# A nanobody against a Stutzerimonas STAS domain

The surface this nanobody covers is an exposed strand, a loop and one face of the neighbouring helix on a STAS domain-containing protein from Stutzerimonas. It offers backbone for hydrogen bonding and a patch of leucines and alanines bordered by acidic side chains. Every structure and outcome here is an in silico prediction from a model, and none has been measured.

Target sequence: MSEVNKRTCVPLEGPLTIYTAADSKAALLPLIQPELELEFDLTLVDEVDCAGLQLLILAGREAKRLGGQLILTHHSPAVIAALELSGLGSVLGNPSANGQLAGEAS

Starting nanobody: QVQLQESGGGLVQAGGSLRLSCAASGNTSIIGAMGWYRQAPGKEREFVAAITRGGFKLYADSVKGRFTISRDNAKNTVYLQMNSLKPEDTAVYYCASTELGYWGQGTQVTVSS

Predicted complex (target, then binder):
């Protein structure tokens, strides 16, 4: 464990879908910084598809690569349903040991 | 090319409100996400809020519930409604299209106690 990590919470709002994914990636990636514990509050994310979930998973992997962590909180019903239908909670060939977003599927 | 022009800054008492505008001009069809950053004297520039064309929004936690970002795609303009302002919100506010690297010149917001 490195020294004390910064913790930042970013409330997200609205649709996180294939139609918004490129713009959303461009808005979210600059927030991922070295050794940062980044929290995305999903309370107001009201529409999610497979592309939206993949973006969250990639953001989590990028945060870990930089020595930090992505934490997802307050999963909305839309997010929960999308995770159940998509199977995208699994990590292809690299299961998470930390109980993060990835590595969940069977 | 794209030009970003901020307006609406000024001096306001704590607890007050301001509305910032950012008008984009030029080749605006290439603009996706737009947002606001701020920089106080002696501090690093920090994220405030962003909005995509489709209405996906993000906020810094420090402004949650007080600031609202919105967008008029027909006018290529993004707004930041700032309510319940605090002295800590004092900064130069910059409009940006982060995916393209375009930044406005900034507008000063000063909140007196």
């Amino acid at each position: 464990m490195s020294e004390v990590n910064k913790r930042t919470c970013v409330p997200l709002e609205g649709p996180l879908t294939i139609y918004t994914a490129a713009d959303s990636k461009a808005a979210l990636l600059p927030l991922i910084q070295p050794e940062l514990e980044l929290e995305f509050d999903l309370t107001l994310v009201d529409e999610v598809d497979c592309a939206g979930l993949q973006l969250l998973i990639l953001a989590g992997r990028e945060a870990k690569r930089l020595g930090g962590q992505l934490i997802l909180t307050h999963h909305s019903p839309a997010v929960i349903a999308a995770l159940e239908l998509s199977g995208l909670g699994s990590v292809l060939g690299n299961p998470s040991a930390n109980g993060q977003l990835a590595g969940e599927a069977s | 090319q794209v030009q970003l022009q901020e307006s609406g800054g000024g001096l306001v008492q704590a607890g007050g409100s301001l509305r910032l505008s950012c008008a984009a001009s030029g080749n605006t069809s290439i603009i996706g996400a737009m947002g606001w950053y701020r920089q106080a004297p002696g501090k690093e520039r920090e994220f405030v809020a962003a909005i995509t064309r489709g209405g996906f929004k993000l906020y810094a936690d420090s402004v949650k519930g007080r600031f609202t970002i919105s967008r008029d795609n027909a006018k290529n303009t993004v707004y930041l409604q700032m309510n319940s302002l605090k002295p800590e919100d004092t900064a130069v506010y910059y409009c940006a299209s982060t995916e393209l690297g375009y930044w406005g010149q900034g507008t000063q917001v000063t909140v007196s106690s």

Residues are numbered sequentially along each chain, without an antibody numbering scheme. Every change is in the binder, and each mutant is built on the running best and compared with it.

## 1. Leu58→Tyr and Glu99→His

In the starting design, CDR2's Leu58 rests against target Leu12, Ala27 and Leu28. CDR3's Glu99 touches target Ala26 and lies near the like-charged Asp23.

The pair is predicted to weaken binding greatly, and no reliable pose emerges. Tyrosine may be too bulky at 58, outweighing any relief of charge repulsion, but neither change is tested alone.

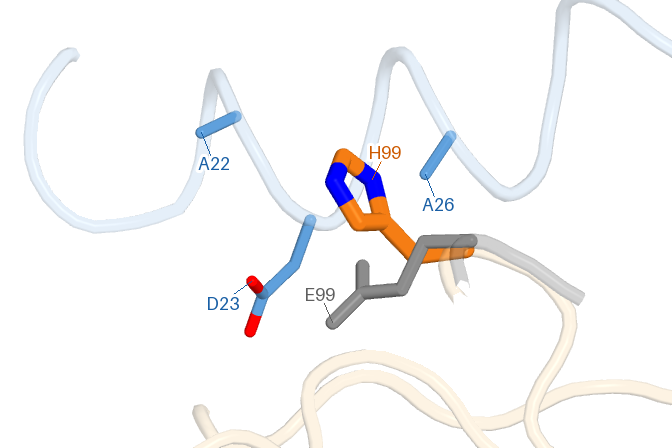
Glu99→His, laid onto the earlier pose near target Ala22, Asp23 and Ala26, with the old side chain gray, the new one orange and target residues blue. The close-ups each come from a single predicted structure, whose polar contacts are dashed; only those that persist from model to model count as bonds in the text.

## 2. Gly54→Tyr and Leu58→Val

Gly54 in CDR2 grazes target Pro15 and Thr20, while Leu58 sits on the leucine patch.

Predicted affinity is far lower. With no dependable pose, the cause is uncertain, though a ring may fit poorly where glycine stood.

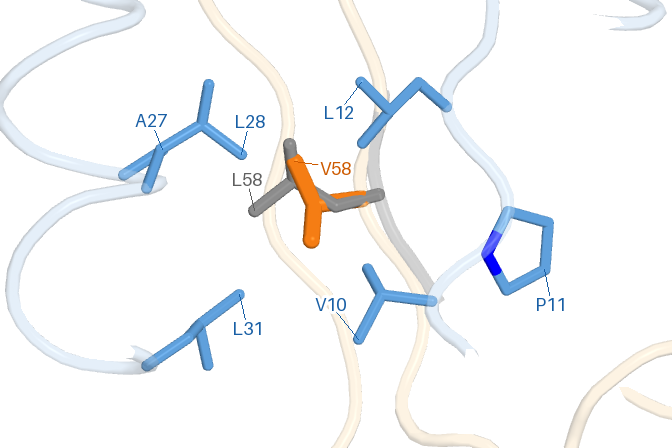
Leu58→Val beside target Val10, Leu12, Ala27, Leu28 and Leu31.

## 3. Thr52→Ile and Tyr59→Ser

Both positions are in CDR2. Thr52 contacts target Asp23 and Ser24, and Tyr59 forms a backbone-to-backbone hydrogen bond with target Pro11.

This mutant outperforms in silico and becomes the running best. Ile52 keeps both contacts and adds target Thr20, while Ser59 preserves the backbone bond. Binder Ala33 shifts from target Asp23 to Ala26 and Ala27, and binder Leu58 trades Leu28 for Leu31. Isoleucine's larger nonpolar surface plausibly helps, although either change could be responsible.

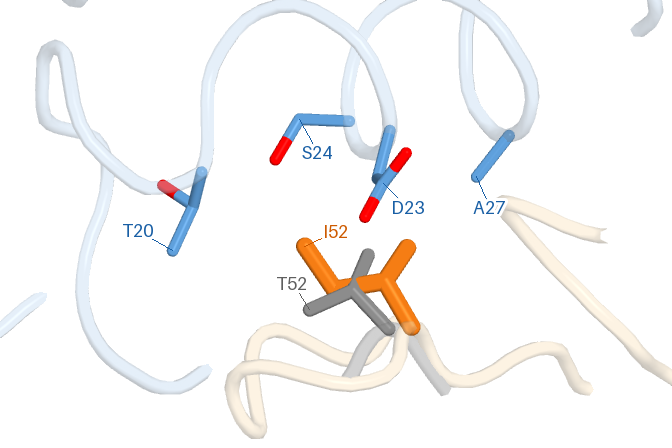
Thr52→Ile among target Thr20, Asp23, Ser24 and Ala27.

## 4. Leu58→Ala

Leu58 now presses against target Val10, Leu12, Ala27 and Leu31.

Alanine is predicted to strengthen binding greatly and is carried forward. It only brushes target Val10, Pro11, Leu12 and Leu28, and binder Lys64 stops packing against Pro11. These reduced contacts do not explain the gain. One possibility is that a small side chain lets CDR2 settle against the target without crowding.

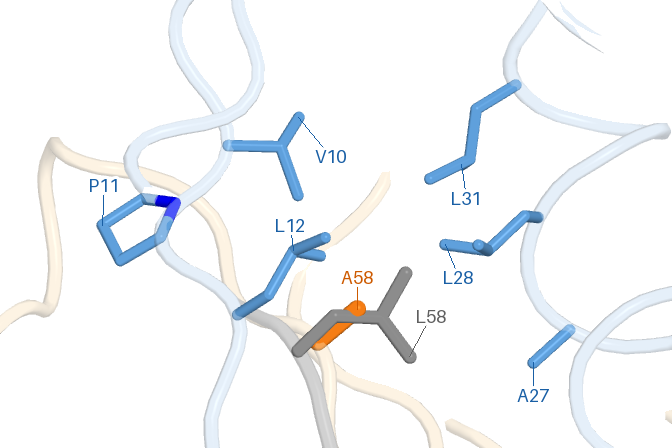
Leu58→Ala facing target Val10, Pro11, Leu12, Ala27, Leu28 and Leu31.

## 5. Ala50→Pro and Gly55→Arg

In CDR2, Ala50 lightly touches target Ala27, and Gly55 skims target Glu13 and Pro15.

The mutant is predicted to bind far worse and cannot be placed reliably. Proline restricts the backbone and losing glycine removes flexibility, so either might distort CDR2.

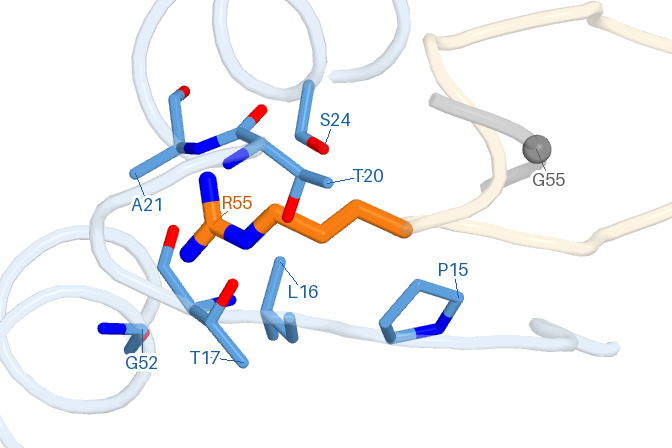
Gly55→Arg, laid onto the earlier pose near target Pro15, Leu16, Thr17 and Thr20.

## 6. Lys57→Asp and Ser59→Gly

CDR2's Lys57 lies against target Glu13 and shares a backbone hydrogen bond with it. Ser59 makes the corresponding bond to target Pro11.

Predicted affinity drops steeply, leaving the pose undetermined. Aspartate would face an acidic neighbour, and glycine could loosen the stretch of backbone that pairs with the target's strand.

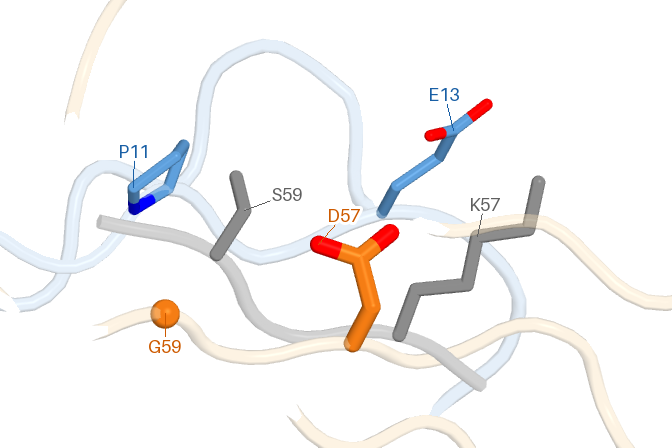
Lys57→Asp and Ser59→Gly alongside target Pro11 and Glu13.

## 7. Gly32→Arg and Ser59→Arg

Gly32 in CDR1 makes glancing contact with target Asp23 and Ala26. Ser59 holds target Pro11 through its backbone.

Together the changes are predicted to strengthen binding, and both join the running best. Arg32 lies against target Ala22, Asp23 and Ala26, forming a salt bridge with Asp23. Arg59 keeps the backbone bond and adds a salt bridge to target Glu13, while binder Lys64 regains Pro11. Complementing the acidic border probably helps, though the arginines' separate shares are unknown.

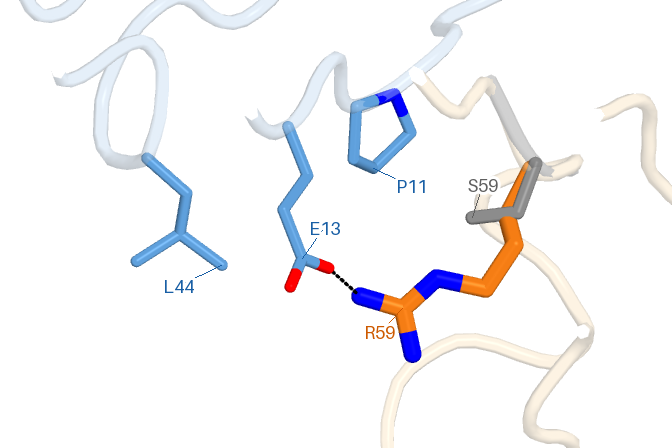
Ser59→Arg near target Pro11, Glu13 and Leu44.

## 8. Gly54→Phe and Arg59→Phe

Gly54 sits at the fringe of target Pro15 and Thr20. Arg59 bonds to target Pro11 and pairs with Glu13.

In silico, this mutant underperforms by a wide margin. Phe54 merely grazes target Pro15, Tyr19, Thr20 and Asp23. Phe59 keeps the backbone bond and touches Glu13 without a salt bridge, and binder Ile52 loses target Ser24. The rings seem to offer little in return for the lost charge pair.

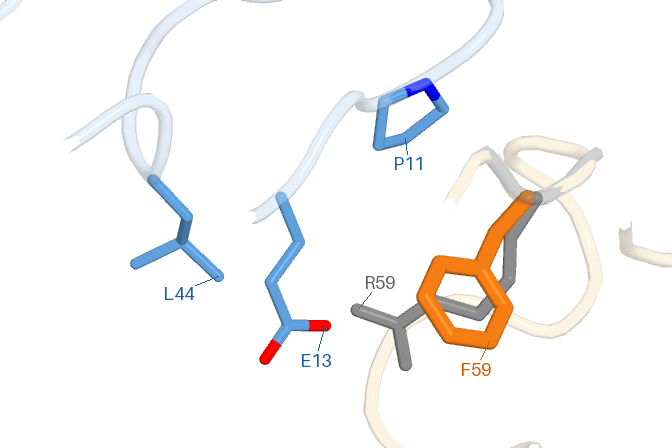
Arg59→Phe near target Pro11, Glu13 and Leu44.

## 9. Phe56→Tyr

CDR2's Phe56 nestles among target Leu12, Leu16, Ser24 and Leu28.

Adding one hydroxyl is predicted to weaken binding severely, and no trustworthy pose remains. This largely nonpolar pocket probably lacks the room or the hydrogen-bond partner that the hydroxyl needs.

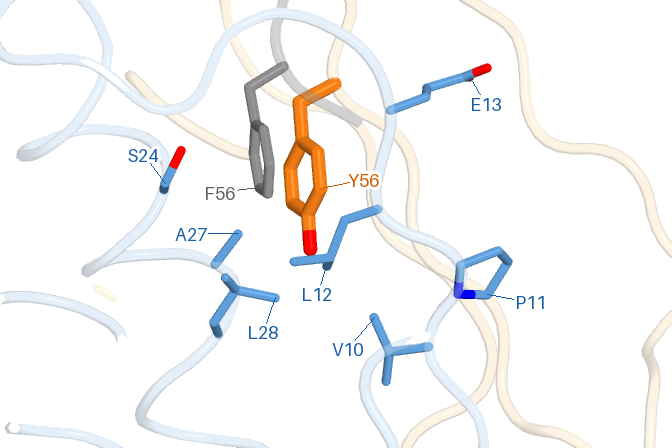
Phe56→Tyr near target Leu12, Ser24, Ala27 and Leu28.

## 10. Ala50→Leu and Phe56→Leu

Ala50 just reaches target Ala27, and Phe56 occupies the leucine-lined pocket.

The double mutant is predicted to bind much worse. Leu50 contacts target Ala27 and Leu31, while Leu56 loses Leu12 and picks up Gly14. Binder Phe47 gains target Val10 and binder Arg53 pairs with Asp23, but binder Ala33 loses Ala26. Despite the added contacts, leucine may fill the pocket less well than a ring, or crowd position 50.

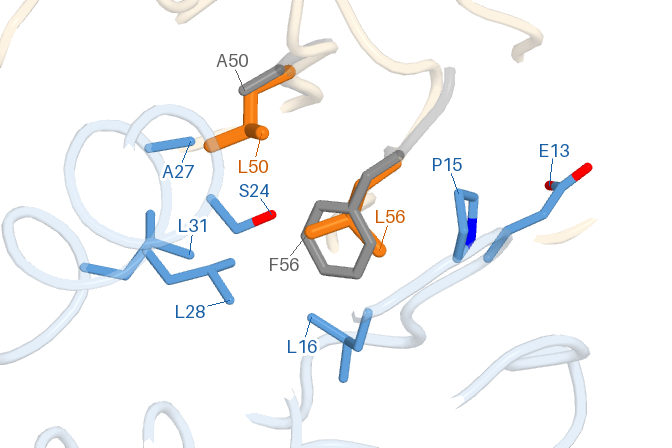
Phe56→Leu and Ala50→Leu with target Leu16, Ser24, Ala27, Leu28 and Leu31.

## 11. Ala50→Gly and Gly54→Arg

Ala50 has only slight contact with target Ala27, as does Gly54 with target Pro15 and Thr20.

Predicted affinity falls sharply, with no convincing pose. Such light contacts explain little, so these residues may matter more for CDR2's shape.

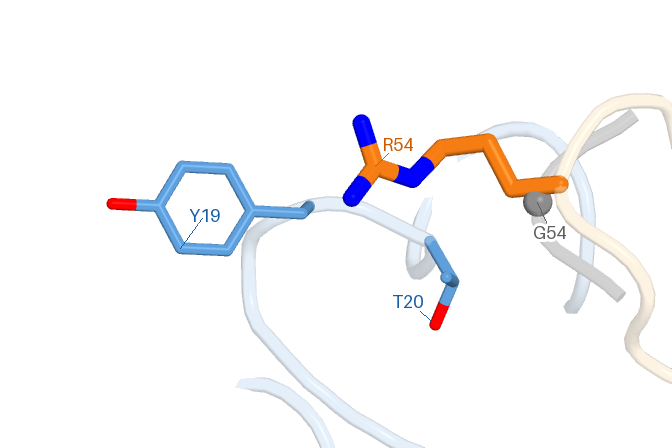
Gly54→Arg beside target Tyr19 and Thr20.

## 12. Arg32→Lys and Ile52→Thr

Arg32 spans target Ala22, Asp23 and Ala26, with a salt bridge to Asp23. Ile52 covers target Thr20, Asp23 and Ser24.

The mutant underperforms heavily in silico. Lys32 loses Ala22 and the salt bridge, and Thr52 retains only Asp23. Binder Arg53 pairs with Asp23 instead, and binder Phe56 gains target Gly14, but these apparently cannot replace the lost coverage.

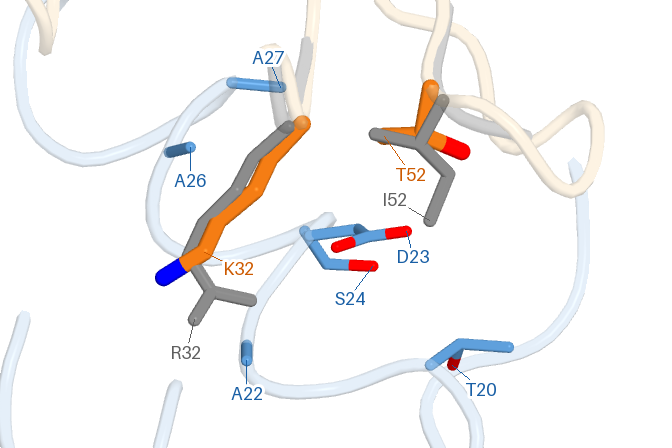
Arg32→Lys and Ile52→Thr against target Thr20, Ala22, Asp23, Ser24 and Ala26.

## 13. Ile52→Arg and Arg59→Lys

Ile52 lies over target Thr20, Asp23 and Ser24, while Arg59 engages target Pro11 and Glu13.

These changes are predicted to weaken binding drastically, and the pose is unresolved. Arginine may be too long and polar for position 52, even near an aspartate, and lysine may pair less well with Glu13.

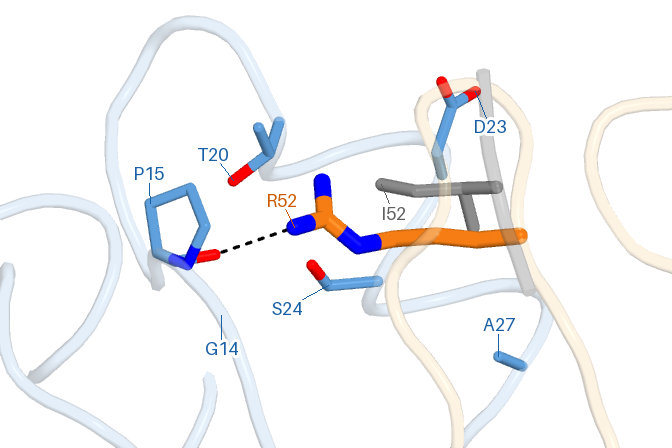
Ile52→Arg near target Pro15, Thr20, Asp23 and Ser24.

## 14. Ala33→Ile and Gly54→Phe

CDR1's Ala33 fits against target Ala26 and Ala27, and Gly54 skirts target Pro15 and Thr20.

Predicted affinity is much lower, and no credible pose is found. Isoleucine could push the helix away, but Phe54 also appeared in an earlier unfavorable mutant and may be the cause.

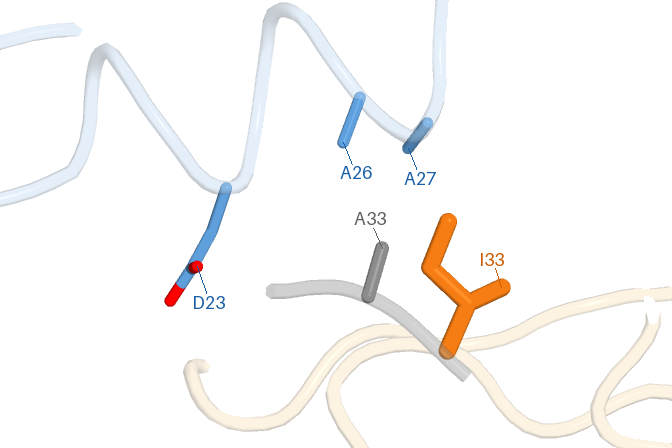
Ala33→Ile facing target Asp23, Ala26 and Ala27.

## 15. Ile52→Thr and Arg59→Tyr

Ile52 contacts target Thr20, Asp23 and Ser24. Arg59 supplies a backbone bond to target Pro11 and a salt bridge to Glu13.

Restoring both starting residues gives a mutant predicted to bind far worse. Thr52 again contacts only Asp23, and Tyr59 keeps just the backbone bond. Binder Arg53 and Lys57 form salt bridges to target Asp23 and Glu13 respectively, yet these seem not to offset the losses.

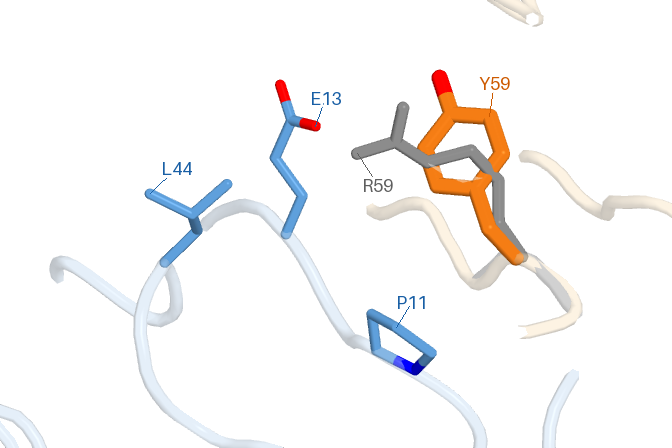
Arg59→Tyr near target Pro11, Glu13 and Leu44.

## 16. Phe56→Leu and Ala58→Asp

Phe56 sits among target Leu12, Leu16, Ser24 and Leu28. Ala58 brushes target Val10, Pro11, Leu12 and Leu28.

The pair underperforms markedly in silico and yields no reliable pose. Burying aspartate against nonpolar residues would be costly, and losing the ring may add to the penalty.

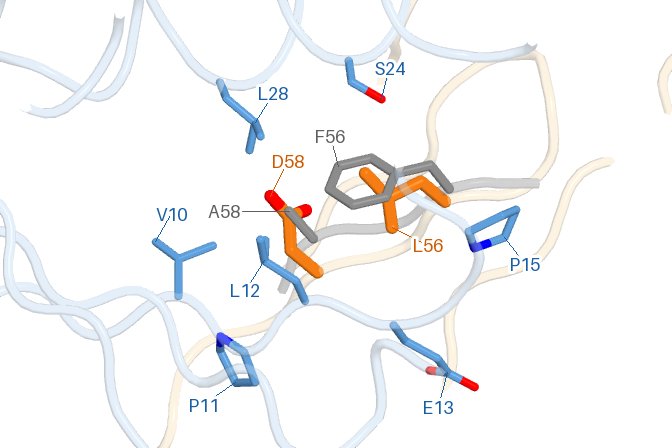
Phe56→Leu and Ala58→Asp with target Val10, Pro11, Leu12, Ser24 and Leu28.

## The resulting design

Mutant 7 is the overall best, carrying Gly32→Arg, Thr52→Ile, Leu58→Ala and Tyr59→Arg. Its interface is modelled with confidence, and it is predicted to bind far better than the starting nanobody.

Final sequence: QVQLQESGGGLVQAGGSLRLSCAASGNTSIIRAMGWYRQAPGKEREFVAAIIRGGFKARADSVKGRFTISRDNAKNTVYLQMNSLKPEDTAVYYCASTELGYWGQGTQVTVSS

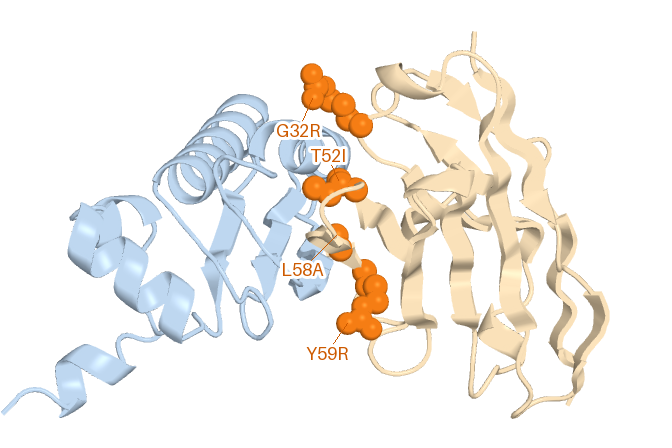
The whole final complex, with the target pale blue, the binder pale orange and side chains that differ from the start as orange spheres.

## What this target wants

The predictions favor a binder whose backbone pairs with the target's strand, through Lys57 to Glu13, Arg59 to Pro11 and framework Asp61 to Cys9. They favor phenylalanine at 56 in the leucine pocket and a small alanine at 58 beside it, the two preferences supported by single changes.

Along the helix, the favored design sets Ile52 against target Thr20, Asp23 and Ser24, Ala33 against Ala26 and Ala27, and Phe47 against Leu31. Positive side chains meet the acidic border, with binder Arg32, Arg59 and Lys64 pairing with target Asp23, Glu13 and Asp41 respectively.

The predictions disfavor tyrosine at 56 and leucine at 58. More tentatively, because the evidence comes from paired changes, they argue against acids at 57 or 58, bulk at 33, and replacing Ala50, Gly54 or Gly55. Close fit appears to matter more here than simply adding contacts.